The target is a viral coil containing protein.

Target sequence: MDNITATLRNWYPVQCTNKEMVIYGACYGDIHERFPDGEIIHTSGVKNRPLKEGDVIKTRNSKYLLGKKAD

Starting minibinder: SEGFTESEVRFIVSLLNALVKKYGLSVEGAFKVLEAFHEAEEENKKSFEEIEPKVIEFLKKEFGIKDPEELFEEVKKKYAN

This is the structural model for those sequences.
């Protein structure tokens, strides 16, 4: 909910290890102004789980709202 | 396979952003290139350097990019230092 760091559009999860994945996405609305809108980023490792549009992914330093998934 | 290392993930992201910024690919197009990397890794279980030619061919065929090898070398130099 509150304090979403940014939205990831076109997000694409890939398994990094048995237990963790990273999520690629186009970053929008970054409240810390680290990335311009549309910049492609990857998250730090997060625990493997099913993901859907509207989920909030908590990483070490950020909370990302998932928009539309990559086709 | 276990997928790409973190440094390989960073290289891929740098390459995708360069494709968008320098060659004018859409974000959707850049993510098709991302899929090409991961599909090639899954199918072949080869080193990153062995996957690279497959993605270079994909860039030429699907996006008409003339010399994607130069972009790969540019991005590699940033990560070699």
């Amino acid at each position: 909910m509150d304090n979403i760091t940014a939205t990831l559009r076109n997000w694409y999860p890939v398994q990094c290890t048995n237990k963790e994945m990273v999520i690629y996405g186009a970053c929008y609305g970054d409240i810390h102004e680290r990335f311009p809108d549309g910049e492609i980023i990857h998250t730090s490792g997060v625990k493997n789980r099913p993901l859907k549009e509207g989920d909030v992914i908590k990483t070490r330093n950020s909370k990302y709202l998932l928009g539309k998934k990559a086709d | 396979s276990e997928g790409f290392t973190e440094s390989e993930v960073r290289f891929i992201v740098s390459l995708l952003n360069a494709l968008v910024k320098k060659y004018g690919l859409s974000v959707e197009g850049a993510f098709k290139v991302l899929e090409a990397f991961h599909e090639a890794e899954e199918e072949n279980k080869k080193s990153f350097e062995e996957i690279e030619p497959k993605v270079i061919e994909f860039l030429k065929k699907e996006f008409g990019i003339k010399d994607p090898e130069e972009l790969f070398e540019e991005v590699k130099k940033k990560y070699a230092n």

All structures and outcomes here are computed predictions, with no experimental confirmation.

The first round makes the binder replacements V9->M/N17->F/F31->Y. On helix 1, V9 lies against target Y24 and H42, and N17 hydrogen-bonds to target E39 and I40; on helix 2, F31 covers target N10, Y12, Y24, G25 and I40. For predicted binding, the combination is strongly detrimental. No reliable pose emerges, and no single replacement can be blamed.

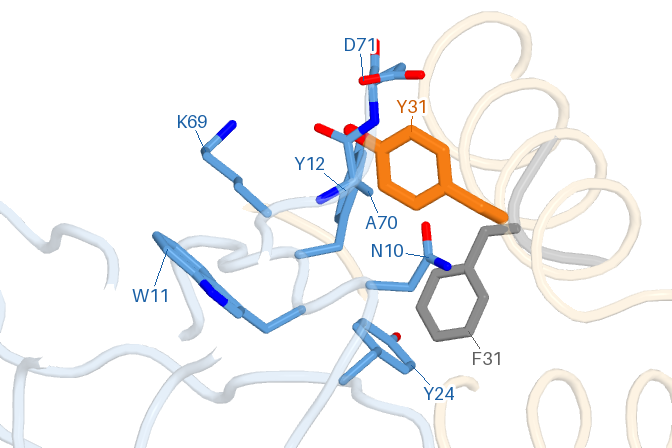
F31->Y is overlaid on the earlier pose, with the old side chain gray, the new orange, and target residues including N10, Y12 and Y24 blue. Only one of the repeated predictions is pictured each time, with dashes for its possible hydrogen bonds; the text goes by what most predictions agree on, which may be fewer bonds.

Round 2 tries V27->R/F31->H/E35->Y on helix 2, where V27 touches target N10 and E35 touches target Y12, on either side of F31. The computed verdict is much weaker binding than the baseline. R27 hydrogen-bonds to target Y28 and Y35 stays on Y12, but H31 abandons Y12, Y24 and I40. That lost hydrophobic cover may outweigh the new polar contacts.

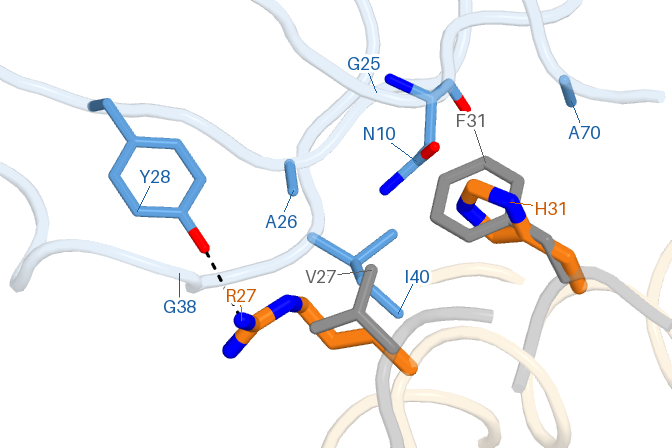
F31->H and V27->R appear beside target N10, Y28, I40 and A70.

Round 3 brings V27->I/E35->K to the same contacts with target N10 and Y12. The pair is predicted to help binding and becomes the baseline. I27 extends to target A26 and I40, while K35 keeps Y12 and hydrogen-bonds to the target's D71 backbone. Either the added packing or the bond could be responsible.

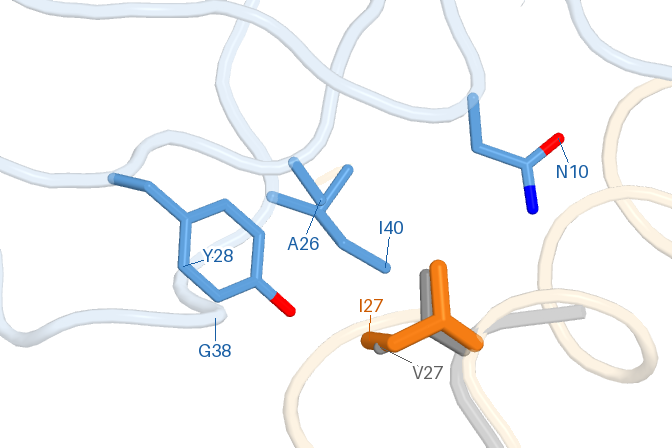
V27->I is shown with target N10, A26 and I40.

Round 4 tests A30->F at a helix 2 position that only grazes target I40. As far as modelled binding goes, this is highly detrimental. The binder cannot be placed with confidence, which suggests there is no room for a ring here.

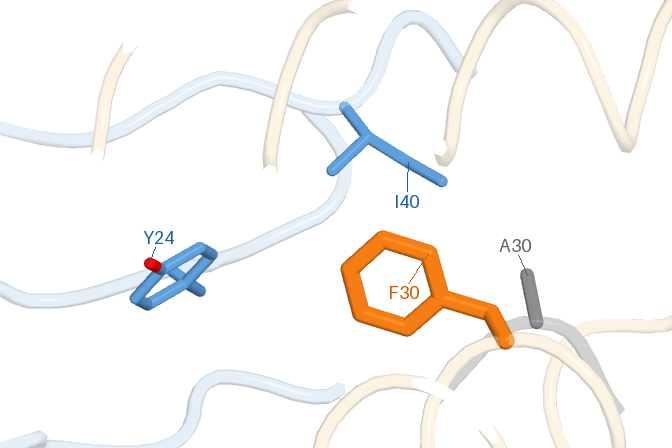
A30->F is shown near target Y24 and I40.

In round 5, L34->D/E42->F changes a helix 2 leucine resting on target Y12 and Y24, and a glutamate skimming target V14. Predicted binding falls far below the baseline. D34 retains only Y24, F42 finds no stable partner, and binder I27, K35 and H38 lose contacts. Burying a carboxylate against aromatic rings is a likely cost.

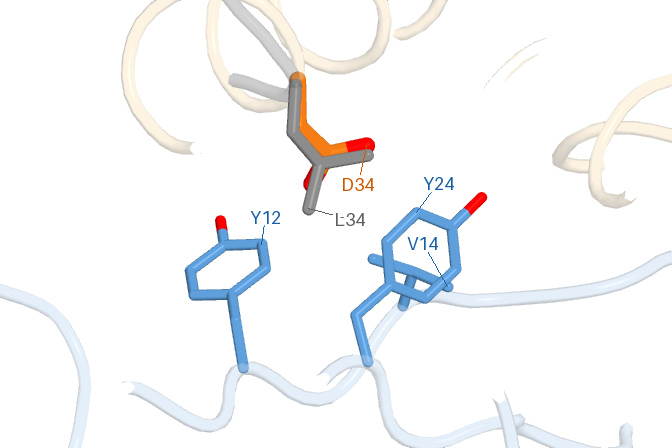
L34->D faces target Y12, V14 and Y24.

Round 6, R10->H/L34->F, alters that leucine again, along with a helix 1 arginine at the fringe of target H42. The pair hurts computed binding. H10 remains peripheral and F34 adds target V14, but binder F31 loses target I40 and binder K35 loses target Y12. The larger ring may displace its neighbours.

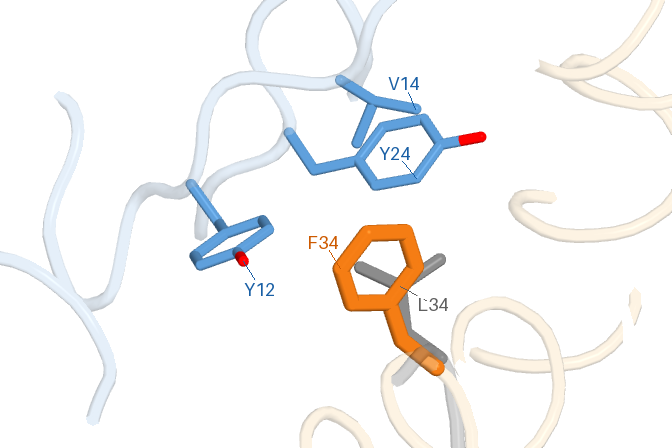
L34->F is drawn with target Y12, V14 and Y24.

Round 7 makes E2->D/E28->Y, at a loop position brushing target C16 and a helix 2 position brushing target N10. For predicted binding, the pair is roughly neutral, and it is not retained. Both new side chains stay at the margin, where their chemistry probably matters little.

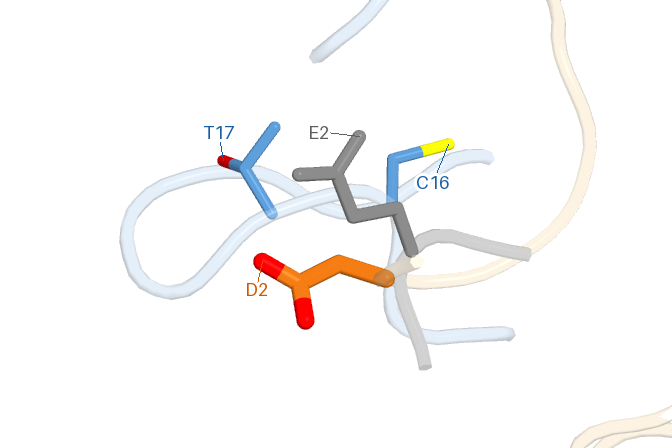
E2->D appears beside target C16 and T17.

Round 8 places L34->T alone over target Y12 and Y24. The prediction is weaker binding than the baseline. T34 still touches both rings, and the binder's loop even gains backbone bonds to target T17, so the contacts do not readily explain the decline. A shorter, more polar side chain may cover the rings less well.

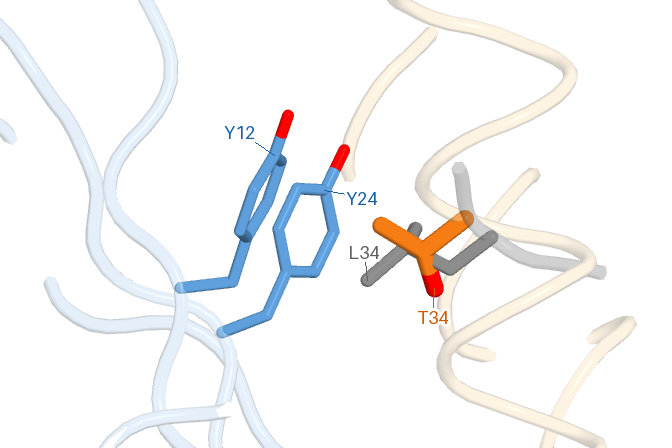
L34->T is shown against target Y12 and Y24.

Round 9 tries V9->L, where valine meets target Y24 and H42. It helps predicted binding and joins I27 and K35 in the baseline. L9 additionally reaches target V22 and makes a backbone hydrogen bond to Y24, while binder E2 and F4 pair with the target backbone at Q15 and T17. Leucine's extra reach plausibly fills the hydrophobic patch and settles the adjoining loop.

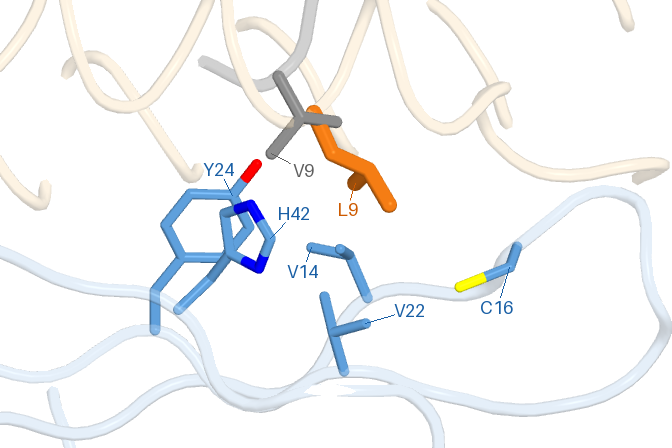
V9->L sits among target V22, Y24 and H42.

Round 10 applies I27->Y to the residue lying on target N10, A26 and I40. In terms of expected binding, it is severely detrimental. Y27 leaves N10 and bonds to the target's G38 backbone, while binder F31 loses target Y12. Tyrosine may be too long to fit without shifting helix 2.

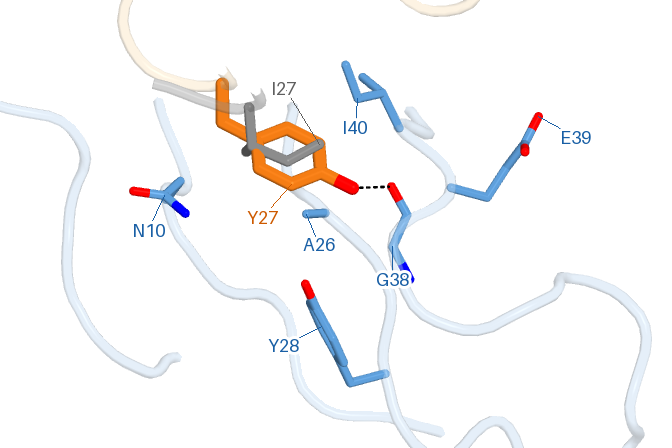
I27->Y is shown with target N10, A26, G38 and I40.

Round 11 puts L9->D into the patch formed by target V22, Y24 and H42. Computed binding is greatly weakened relative to the baseline. D9 hydrogen-bonds to Y24 but gives up V22, and binder F4 loses its bond to target Q15. The new bond probably cannot repay the cost of stripping water from a charge.

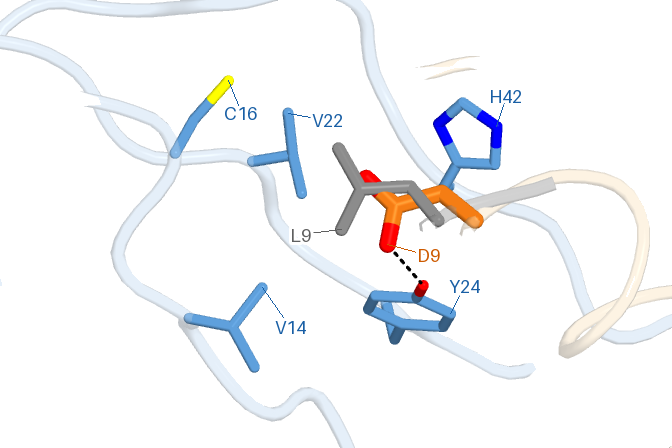
L9->D faces target V22, Y24 and H42.

Round 12, L9->W/L34->A, enlarges the leucine in that patch and shrinks the one on target Y12 and Y24. Together they badly hurt modelled binding. W9 loses target H42, A34 holds no lasting contact, and the loop's backbone pairing disappears. Crowding at one site and a gap at the other could both contribute.

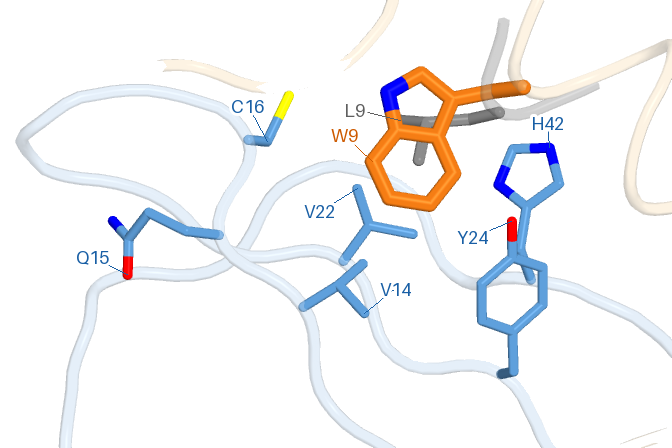
L9->W is drawn with target Q15, V22, Y24 and H42.

Round 13 tests F4->S at the loop residue whose backbone pairs with target Q15 and T17. For predicted binding, it is strongly detrimental. S4 merely skims the strand, and binder E2 also loses its bond to T17. Although these bonds belong to the backbone, the side chain apparently helps hold them in register.

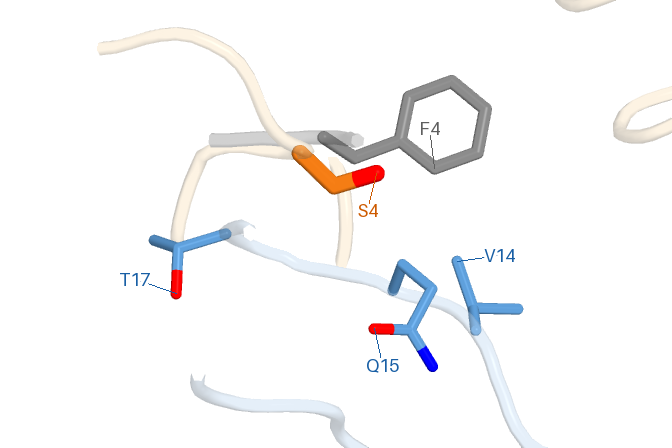
F4->S appears beside target V14, Q15 and T17.

Round 14 combines E2->R/F4->V/F31->Y, changing both strand-pairing residues and the ring spanning target Y12, Y24 and I40. The computed result is far weaker binding than the baseline. The loop unpairs, and Y31 bonds to the target's N10 backbone while leaving G25 and I40. Either disruption could account for the loss.

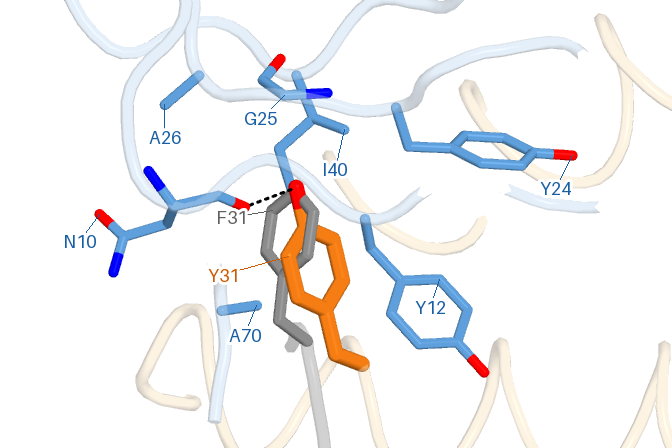
F31->Y is shown with target N10, Y12, Y24 and I40.

Round 15, F31->T/K35->G, removes that same ring and the lysine contacting target Y12 and D71. This is predicted to hurt binding greatly. T31 keeps only target A70, G35 has no consistent partner, and binder L9 slips off target V22 and Y24. The small residues probably leave too much surface uncovered.

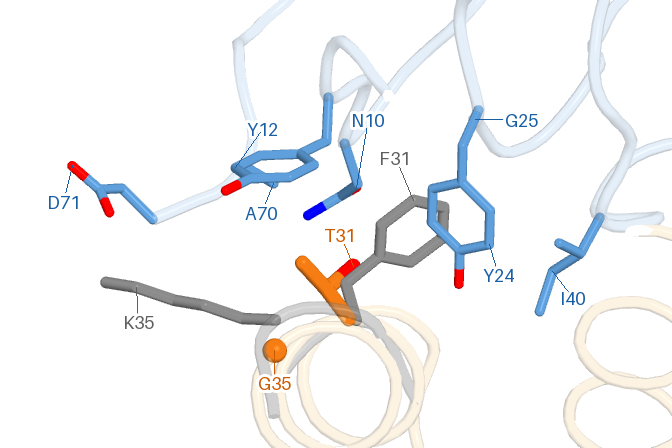
F31->T/K35->G is drawn with target Y12, Y24, A70 and D71.

Round 16 makes V13->I on helix 1, where valine nestles against target Y24, I40, I41 and H42. As far as modelled binding goes, it is detrimental. I13 keeps those partners, but binder L9 loses target H42 and binder N17 loses its bond to target E39. The added bulk may nudge the helix aside.

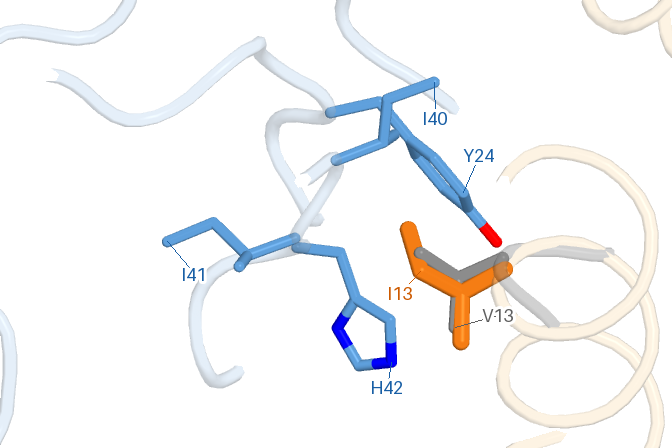
V13->I sits among target Y24, I40, I41 and H42.

Round 17 tries F4->L in the loop paired with target Q15 and T17. Expected binding is weakened relative to the baseline. L4 makes only glancing contact and the pairing is lost. The penalty is milder than with serine, perhaps because leucine remains large and hydrophobic.

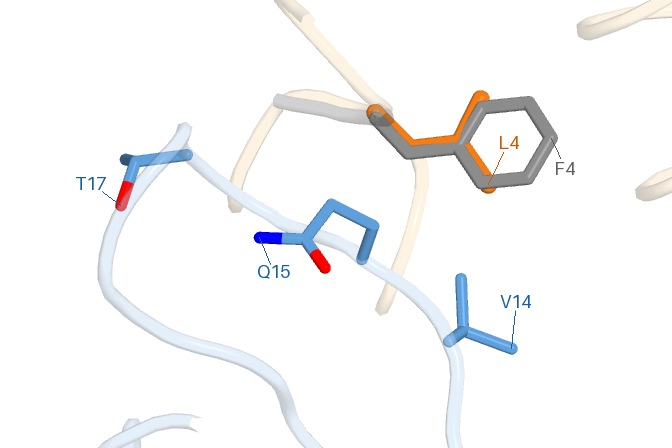
F4->L is shown near target V14, Q15 and T17.

Round 18 puts F4->M at the same strand-pairing position. It hurts predicted binding. M4 rests on target V14 and keeps the bond to Q15, but the loop lets go of T17. A flexible chain seems only a partial substitute for the flat ring.

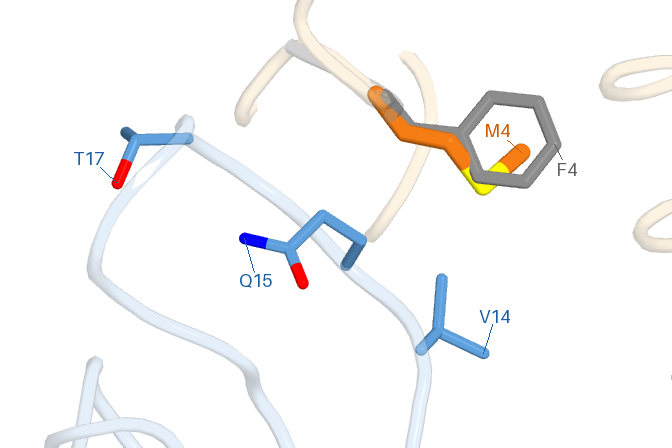
F4->M appears beside target V14, Q15 and T17.

Round 19 makes V13->T/H38->N/E42->Q. Binder V13 lies against target Y24 and I40 to H42; on helix 2, H38 bonds to target Y12 and touches V14, while E42 has no regular partner. For predicted binding, the combination is beneficial, and it is kept. T13 hydrogen-bonds to target Y24 and H42, N38 preserves the Y12 bond, and Q42 stays free. Threonine offers a hydroxyl at about valine's size, a plausible source of the gain, though its effect is not isolated.

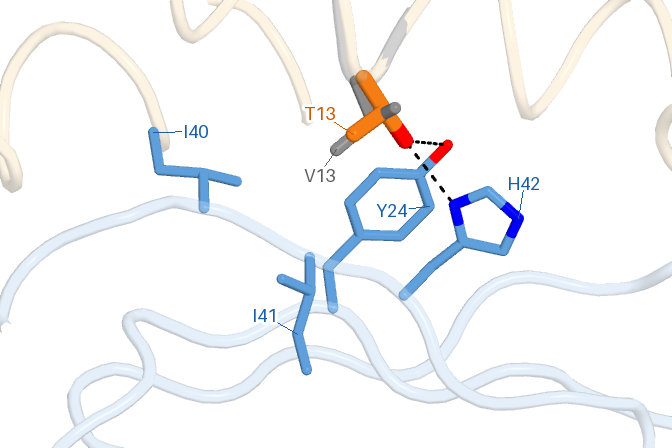
V13->T is shown with target Y24, I40, I41 and H42.

The best design carries V9->L/V13->T/V27->I/E35->K/H38->N/E42->Q. It has a confidently modelled interface and is predicted to bind far better than the starting minibinder.

Final sequence: SEGFTESELRFITSLLNALVKKYGLSIEGAFKVLKAFNEAEQENKKSFEEIEPKVIEFLKKEFGIKDPEELFEEVKKKYAN

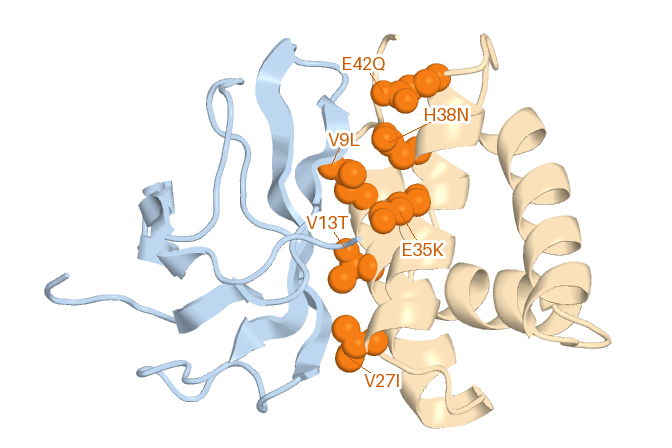
The final complex shows the target in pale blue and the binder in pale orange, with side chains that differ from the start as orange spheres.

The predictions favor a binder that covers target Y12, Y24 and I40 and their surroundings with closely fitted hydrophobic side chains: leucine at binder positions 9 and 34, isoleucine at 27 and phenylalanine at 31, with a small alanine at 30. Phenylalanine at 4 best supports the loop's backbone pairing with target Q15 and T17, and position 13 suits a residue of valine's size.

Around this core, the favored design makes polar links from binder T13 to target Y24 and H42, N17 to the I40 backbone, K21 to E39, K35 to the D71 backbone and N38 to Y12. The predictions disfavor aspartate in the hydrophobic patches, rings at binder positions 27 and 30, extra bulk at 13, and smaller side chains at 4, 31 and 34. New hydrogen bonds generally fail to make up for disturbed packing in the core.